# Fitting a nanobody to the surface of FabG

How does a binder grip a surface where oily side chains lie among charged ones? It has to cover the nonpolar atoms without stranding polar groups away from both water and a partner. That is the problem at this site on 3-oxoacyl-[acyl-carrier-protein] reductase FabG, from Gammaproteobacteria. The binder is a nanobody of 122 residues. All structures and binding outcomes here are computed, not measured.

Target sequence: MHKYNSKILIIGSSSEIGSAIFRHAVASGYEVLGTSRRPQNEEIHLDVMSDNSVREAISMAIDKMKCIDAVIYTPAMSLDGLLHAQDIEGWHDVFNVNLFGAARVAKYLLPHFMKNRNGVIQFISSTASLRGETGATAYSCSKAAMNALVKNISNDYGRFNVRAYTVMPGYVDGGMLRHISPEKKMEFARSTALKRIADVDEIARFCVGTLSTSTYITGTSLCIDGGLGG

Starting nanobody: QVQLVESGGGVVQPGRSLRLSCAASGFISNVDVIGWYRQAPGKQRELVASILISVDTLNYADSVKGRFTISRDNSKNTMYLQMNSLKPEDTAVYYCATLRVTRGGLKLDTHWGQGTQVTVSS

Predicted complex (target, then binder):
């Protein structure tokens, strides 16, 4: 993907990572369109939990941009607690945001990418998909499923020059860790080879950078975690 | 009501240097990206160089890497583009710009200068 005149759709603004990705994409020279749960005039409303909302928002994005080159999916939800003490019905919302929302966005963009014989689908996953994180069972499962989703998209649509992959951050200062105590953040830092947690901007820079650094990245999950747990 | 005024353009021979300046009239706060763009006749406007303010990350178009340097002086509300080893293909109108992402809606709010002509010819 060439930076100039390339058009990036960013799903979600509920996290610091989505906003950082937007800023880094703009600074890199991409034409960027975002979505919002609370649209102002000329903004695209998108609620990832609603099939009709996703379908309509994707249609509007295509109309505005004419040719979308990449989509980055950033929405995420967690449900903290130990499995035996959780209400499994709460998992529906976690999966609806983390997995089904991503699948809906991909579903409605794929015909556009197939017609253009060009497209990149990037999902923000997590190293929790590969590790047992205490009290994060639904989140970890949903992120693992997201990793599997891109493998199937890549296999099924690669012949149309459509690439799909996830980015798996480790611990990031901000976002879901915003409310964690300084002592717990130090514990997380010690568990990494780099002995620090990542800042949101270095993760966002990586996410944007992967759009242009290679045309051969697909069907995989890219880890960026400071050497967390090896 | 921020106005951006470019200066420093002109006609130069290949291999020479120019320095563009962009002065902001008024206080620029809460911008996310400042940068230089250019538009050659018959072509689309393209990014030349930018600064992502929050982390001071610099970006350059491949065609200018190693030759151009973007910088800023916050005390003067001024940004600069040092253009070395100029080539005929650098001929364009150069625009400075500020770009702001609104908090609630991922909307890009862009302000442009009026542009300054740079012509590189023998």
């Amino acid at each position: 993907m060439h930076k100039y005149n390339s058009k990036i759709l960013i799903i979600g603004s509920s996290s610091e990572i989505g906003s950082a990705i937007f800023r880094h994409a703009v600074a890199s020279g991409y034409e960027v369109l975002g979505t919002s749960r609370r649209p102002q005039n000329e903004e695209i409303h998108l609620d990832v939990m609603s099939d009709n909302s996703v379908r309509e928002a994707i249609s509007m994005a295509i109309d505005k941009m004419k040719c979308i080159d990449a989509v980055i999916y950033t929405p995420a939800m967690s449900l903290d607690g130990l499995l035996h003490a959780q209400d499994i019905e709460g998992w529906h919302d976690v999966f609806n945001v983390n997995l089904f929302g991503a699948a809906r966005v991909a579903k409605y963009l794929l015909p556009h990418f197939m017609k253009n014989r060009n497209g990149v689908i990037q999902f923000i996953s997590s190293t929790a998909s590969l590790r047992g994180e205490t009290g994060a069972t639904a989140y970890s499962c949903s992120k693992a499923a997201m990793n599997a989703l891109v493998k199937n998209i890549s296999n099924d649509y690669g012949r149309f020059n459509v690439r799909a992959y996830t980015v798996m951050p480790g611990y990031v200062d901000g976002g879901m860790l915003r409310h964690i105590s300084p002592e717990k953040k130090m514990e997380f830092a010690r568990s990494t080879a780099l002995k620090r947690i990542a800042d949101v901007d270095e993760i966002a820079r990586f996410c944007v950078g992967t759009l242009s650094t290679s045309t051969y990245i697909t069907g995989t999950s890219l880890c960026i975690d400071g050497g967390l747990g090896g | 009501q921020v106005q951006l005024v470019e200066s420093g353009g002109g006609v130069v021979q290949p291999g020479r240097s120019l320095r563009l300046s962009c002065a902001a009239s008024g206080f620029i706060s809460n911008v996310d990206v400042i940068g230089w763009y250019r538009q050659a006749p018959g072509k689309q406007r393209e990014l030349v160089a930018s600064i992502l303010i929050s982390v001071d990350t610099l970006n350059y178009a491949d065609s200018v890497k190693g030759r151009f340097t973007i910088s800023r002086d916050n005390s003067k509300n001024t940004m600069y583009l040092q253009m070395n080893s100029l080539k005929p293909e650098d001929t364009a109108v150069y625009y400075c710009a500020t770009l702001r992402v609104t908090r609630g809606g991922l909307k890009l709010d862009t302000h442009w200068g009026q542009g300054t002509q740079v012509t590189v010819s023998s």

Each chain is numbered sequentially, with no antibody numbering scheme. Every step makes a mutation in the template, the best design so far.

## Step 1: V101I

Binder residue V101, in the CDR3 loop, rests against F22 on a target helix. Does V101I compromise recognition of the target?

No, predicted recognition improves, and the mutation enters the template. I101 keeps F22 and also reaches the target's R23 and V26, while the binder's L52 gains contact with target A27. The extra carbon probably fills space along the helix that valine leaves open.

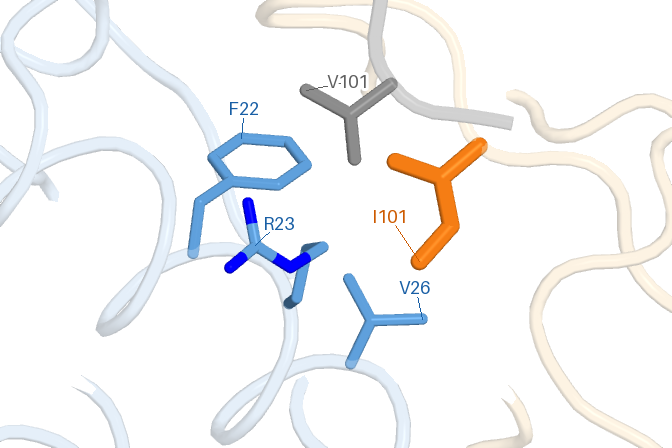
V101I, with the old side chain in gray, the new one in orange and target residues F22, R23 and V26 in blue. Only one of the repeated predictions is pictured each time, with dashes for its possible hydrogen bonds; the text goes by what most predictions agree on, which may be fewer bonds.

## Step 2: R103I

R103 in CDR3 forms a salt bridge with the target's E43, lies along Q40, and hydrogen-bonds to Q40 and the backbone of R38. Is R103I good or bad for binding?

Bad, by prediction, so the template keeps arginine. I103 makes only a hydrogen bond from its backbone to target N41. In this loop, isoleucine seems to give up a polar network without finding anything to cover in return.

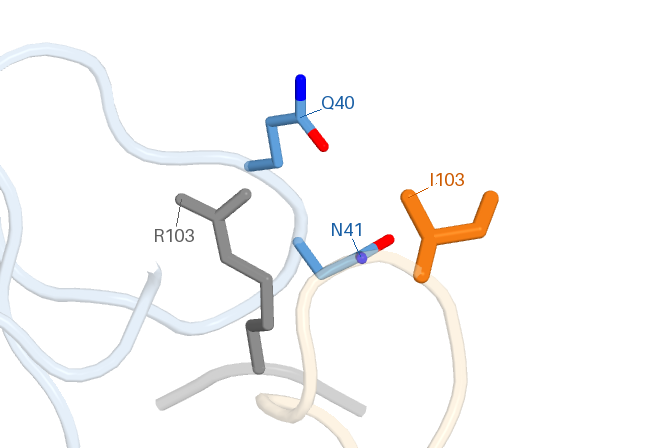
R103I near target Q40 and N41, with the old binder laid onto the new pose.

## Step 3: L52P

L52 in CDR2 nestles against the target's R23, H24 and A27. What happens to affinity when L52P is introduced?

Predicted affinity falls sharply, and leucine stays. The variant cannot be placed reliably on the target, so there are no new contacts to read. Proline may both remove leucine's reach and distort the backbone.

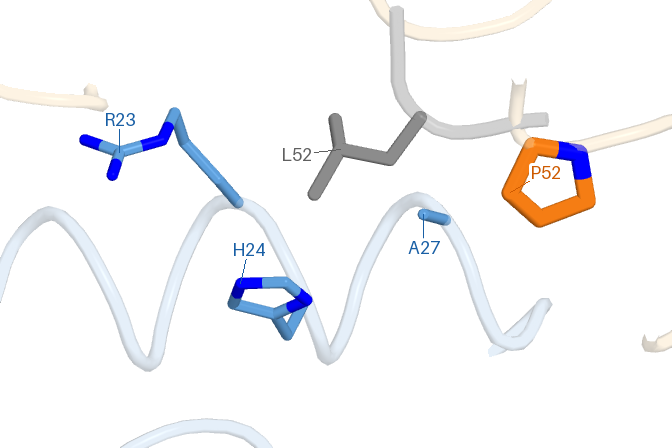
L52P beside target R23, H24 and A27.

## Step 4: V55I

V55 in CDR2 touches the target's D201. If V55I were the only difference from the template, would binding remain the same?

No, it is predicted to decrease greatly, and valine is retained. No trustworthy arrangement of the complex emerges, so contacts cannot explain the loss. There may be little room for more nonpolar bulk beside the aspartate.

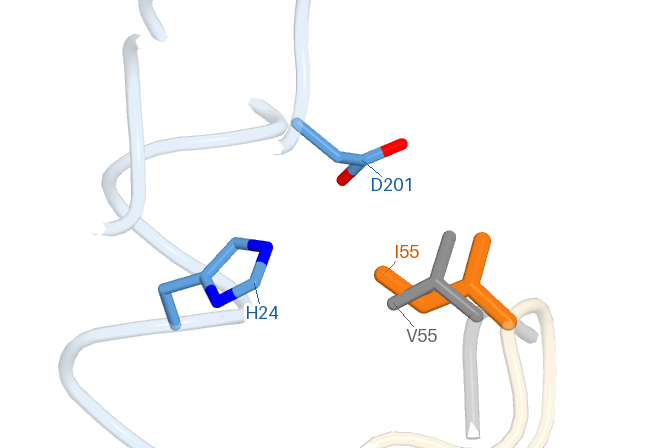
V55I with target H24 and D201.

## Step 5: S50L

S50 in CDR2 hydrogen-bonds to the backbone of the target's A27. Is S50L expected to increase affinity?

No; a large decrease is expected, and the template is unchanged. The variant's position on the target is uncertain. Leucine has no hydroxyl to make that bond, and its bulk probably crowds the end of the helix.

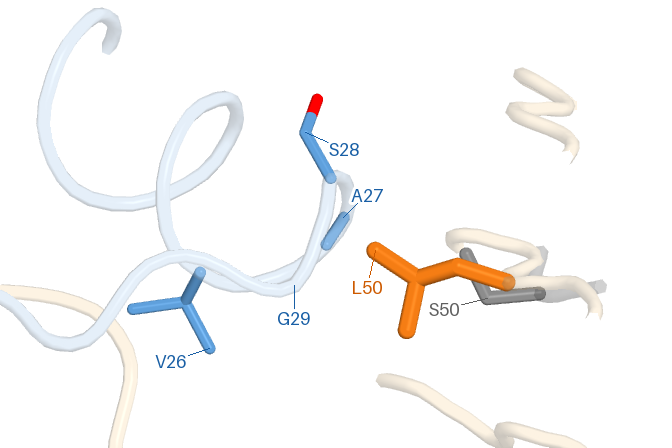
S50L laid onto the earlier design's pose, with target V26, A27, S28 and G29.

## Step 6: R103Q

The binder's R103 still engages target R38, Q40 and E43. Glutamine is also polar, but shorter and uncharged. Does R103Q compromise recognition?

Yes, modelled recognition is compromised, and the mutation is set aside. Q103 only grazes the target's Q40 and N41. As in step 2, the likely cost is losing the salt bridge and hydrogen bonds with little to replace them.

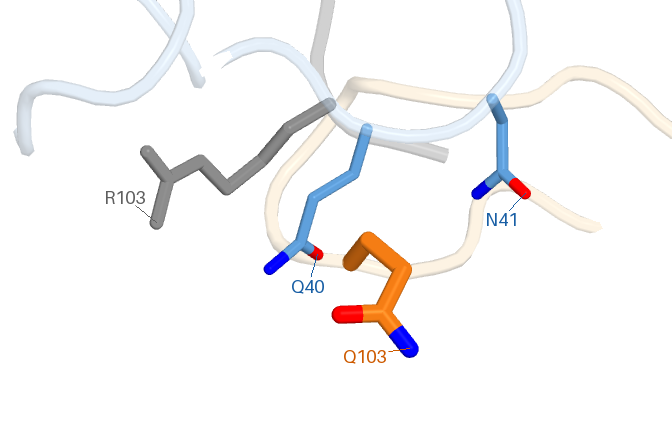
R103Q near target Q40 and N41, with the old binder superimposed on the new pose.

## Step 7: T102K

T102 in CDR3 leans on the target's N41. Good or bad for binding: T102K?

Good, according to the prediction, and lysine joins the template. K102 merely brushes the target's F22 and N41, which does not explain the gain. Nearby, however, the binder's G104 forms a new backbone-to-backbone hydrogen bond with G34 on a target strand. The benefit may come from how the loop settles.

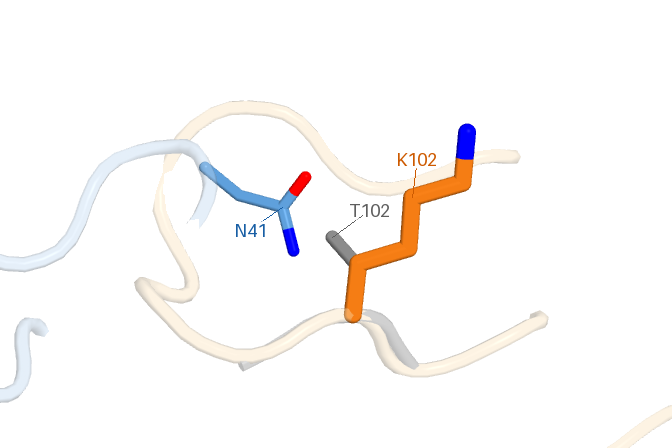
T102K next to target N41.

## Step 8: L52Y

The binder's L52 meets target R23, H24 and A27 with a branched aliphatic side chain. What happens to affinity when L52Y puts an aromatic ring there?

Computed affinity drops steeply, so the template keeps leucine. No dependable binding geometry is found. Tyrosine's long, rigid side chain plausibly fails to fit against the helix.

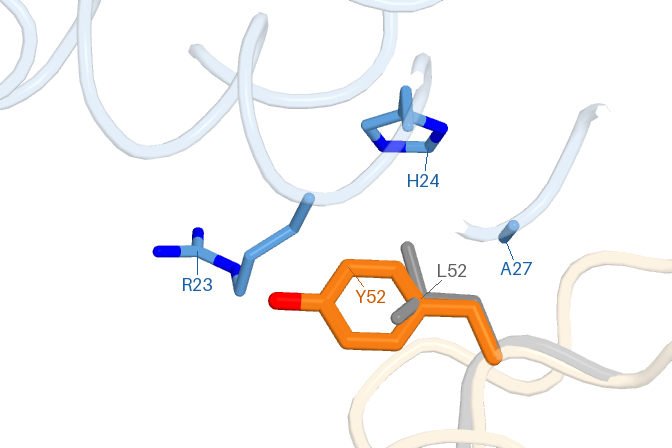
L52Y placed on the earlier design's pose, beside target R23, H24 and A27.

## Step 9: L52N

Asparagine is polar but close in size to L52, which contacts target R23, H24 and A27. With L52N as the only change, would binding stay the same?

No, it is predicted to weaken greatly, and leucine again stays. The variant has no well-defined place on the target. Similar size is apparently not enough, perhaps because an amide is costly to bury against alanine and the carbon stem of arginine.

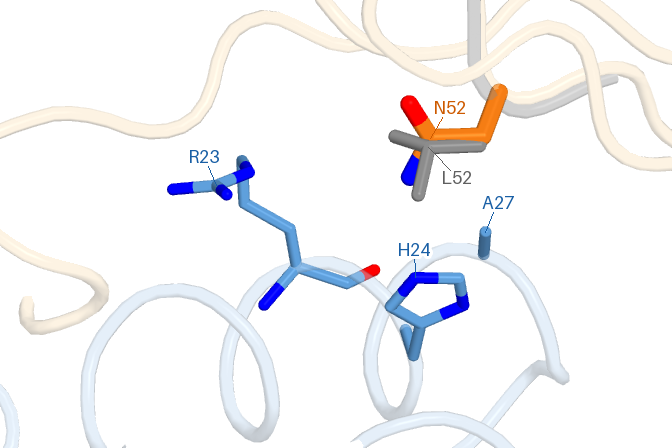
L52N overlaid on the earlier design's pose, with target R23, H24 and A27.

## Step 10: G105A

G105 in CDR3 makes only glancing contact with the target's F22, V32 and E42. Is G105A expected to increase affinity?

Yes, an increase is expected, and alanine is carried forward. A105 sits against target E42, which the binder's K107 no longer touches. Binder L106 shifts from target K64 to M65, and binder R103 loses a hydrogen bond to target S36. These mixed changes give no clear explanation, though the methyl group may add packing and restrain a flexible loop.

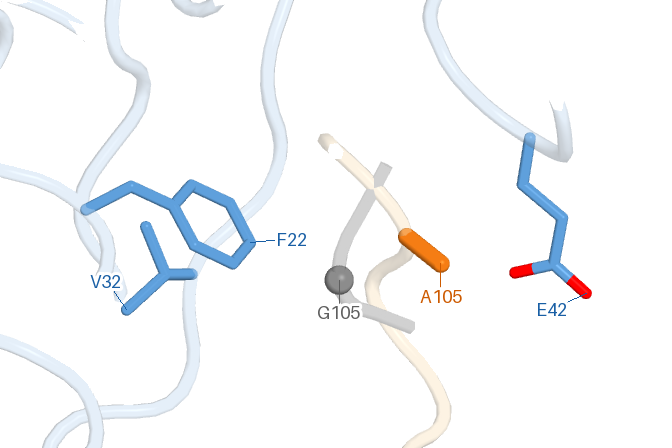
G105A among target F22, V32 and E42.

## Step 11: R103I

In the current template, R103 touches the target's S14, Q40 and E43, with a salt bridge to E43 and a hydrogen bond to the backbone of R38. Does R103I compromise recognition here?

No, predicted recognition improves, and the template takes isoleucine. I103 makes the same backbone hydrogen bond to target N41 as in step 2, but its side chain now tucks against S13, S19, F22 and R23. Elsewhere, binder A105 leaves target E42, and binder L106 regains target K64 while losing E31 and M65.

This is the mutation that lowers predicted binding in step 2. The two templates differ by T102K and G105A, and no variant shows whether one or both are needed for the reversal. The altered loop probably lets isoleucine bury enough surface to repay the loss of arginine's polar contacts.

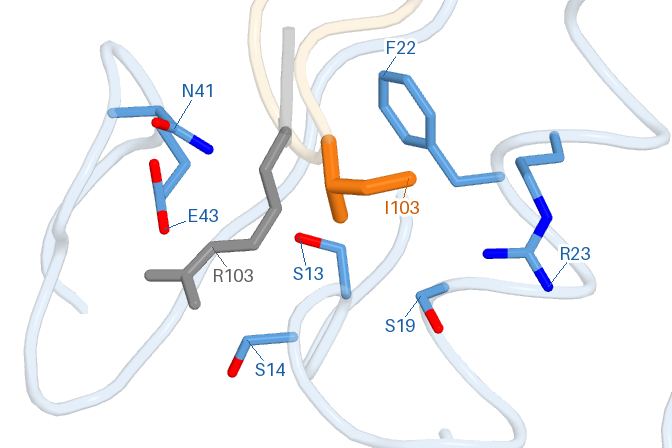
R103I with target S13, S14, S19, F22, R23, N41 and E43.

## Step 12: L52A

Binder L52 continues to cover target R23, H24 and A27. Is L52A, which trims it to a methyl group, good or bad for binding?

Very bad, by prediction, and the mutation is dropped. The modelled complex is too uncertain to show contacts. Alanine is nonpolar but presumably too short. Together with proline, tyrosine and asparagine, it suggests that this position needs both leucine's shape and its hydrophobicity.

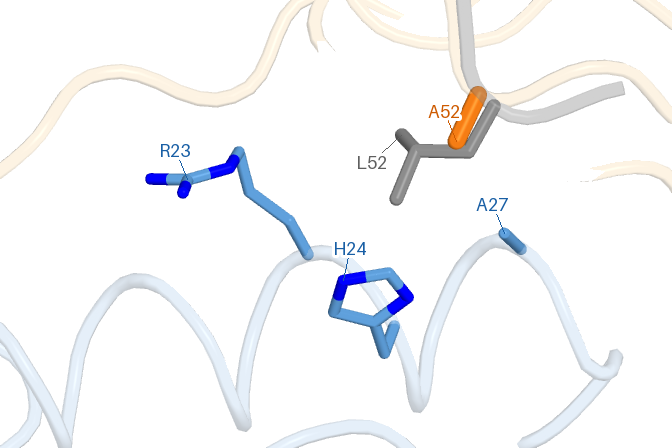
L52A facing target R23, H24 and A27.

## Step 13: T57D

T57 in CDR2 rests on the target's H24 and hydrogen-bonds to R205. What happens to affinity when T57D is introduced?

Predicted affinity holds about steady, and threonine remains. D57 touches both target residues and forms a salt bridge with R205. The cost of stripping water from the charges may cancel their attraction.

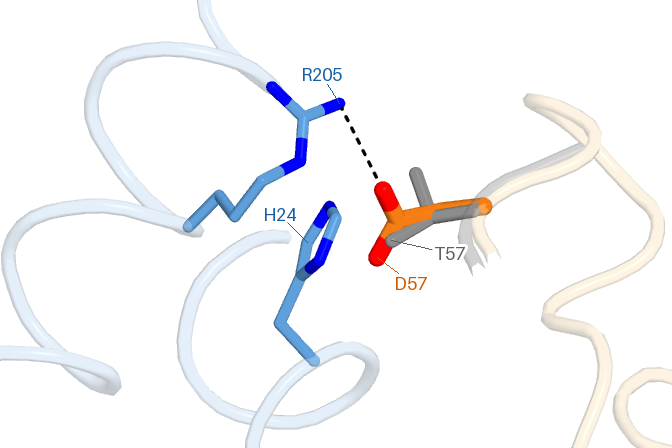
T57D alongside target H24 and R205.

## Step 14: V33I

V33 in CDR1 contacts the target's A27. If V33I were the only difference from the template, would binding remain the same?

Yes, it is predicted to stay much the same, so valine is kept. I33 reaches target V26 as well as A27. The added contact may be worth little because the binder's I101 and L108 already cover V26.

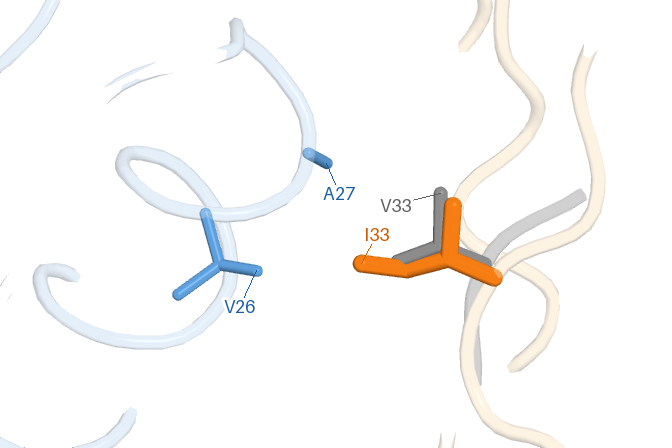
V33I near target V26 and A27.

## The resulting design

The best design is the template from step 11, carrying V101I, T102K, R103I and G105A. Its predicted binding is far better than that of the starting nanobody, and its interface is modelled with confidence.

Final sequence: QVQLVESGGGVVQPGRSLRLSCAASGFISNVDVIGWYRQAPGKQRELVASILISVDTLNYADSVKGRFTISRDNSKNTMYLQMNSLKPEDTAVYYCATLRIKIGALKLDTHWGQGTQVTVSS

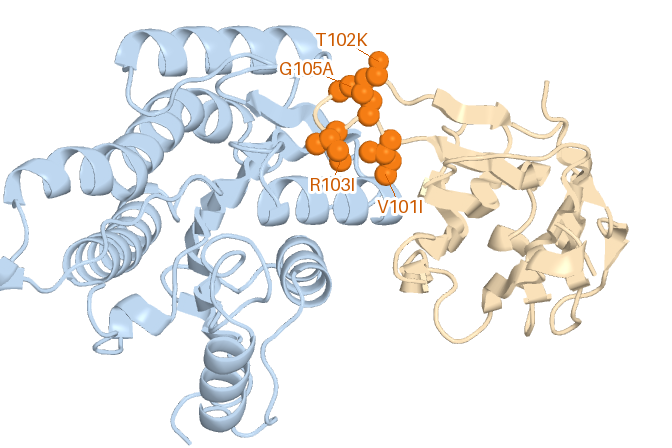
The whole final complex, with the target in pale blue, the binder in pale orange and the side chains that differ from the start as orange spheres.

## What this target wants from a binder

The predictions favor aliphatic side chains fitted closely to the target helix around F22, R23, H24, V26 and A27. On the binder, that means leucine at 52, isoleucine at 101, and valine or isoleucine at 33. Isoleucine is favored at 103 with K102 and A105 in place. Without that pair, arginine does better than isoleucine or glutamine.

Polar contacts border this patch. The binder's S50 and N59 hydrogen-bond to the backbone of target A27, and the CDR3 backbone bonds to target G34 and N41. Binder position 57 accepts threonine or aspartate opposite target R205. Framework residues 44 to 47 also meet the target, at Y4, N5, S28 and G29, though no step tests their importance.

The predictions weigh most heavily against replacing the binder's L52 with proline, tyrosine, asparagine or alanine, putting leucine in place of the small, polar S50, and enlarging V55 to isoleucine. They favor keeping those CDR2 side chains as they are and judging each CDR3 side chain together with its neighbors.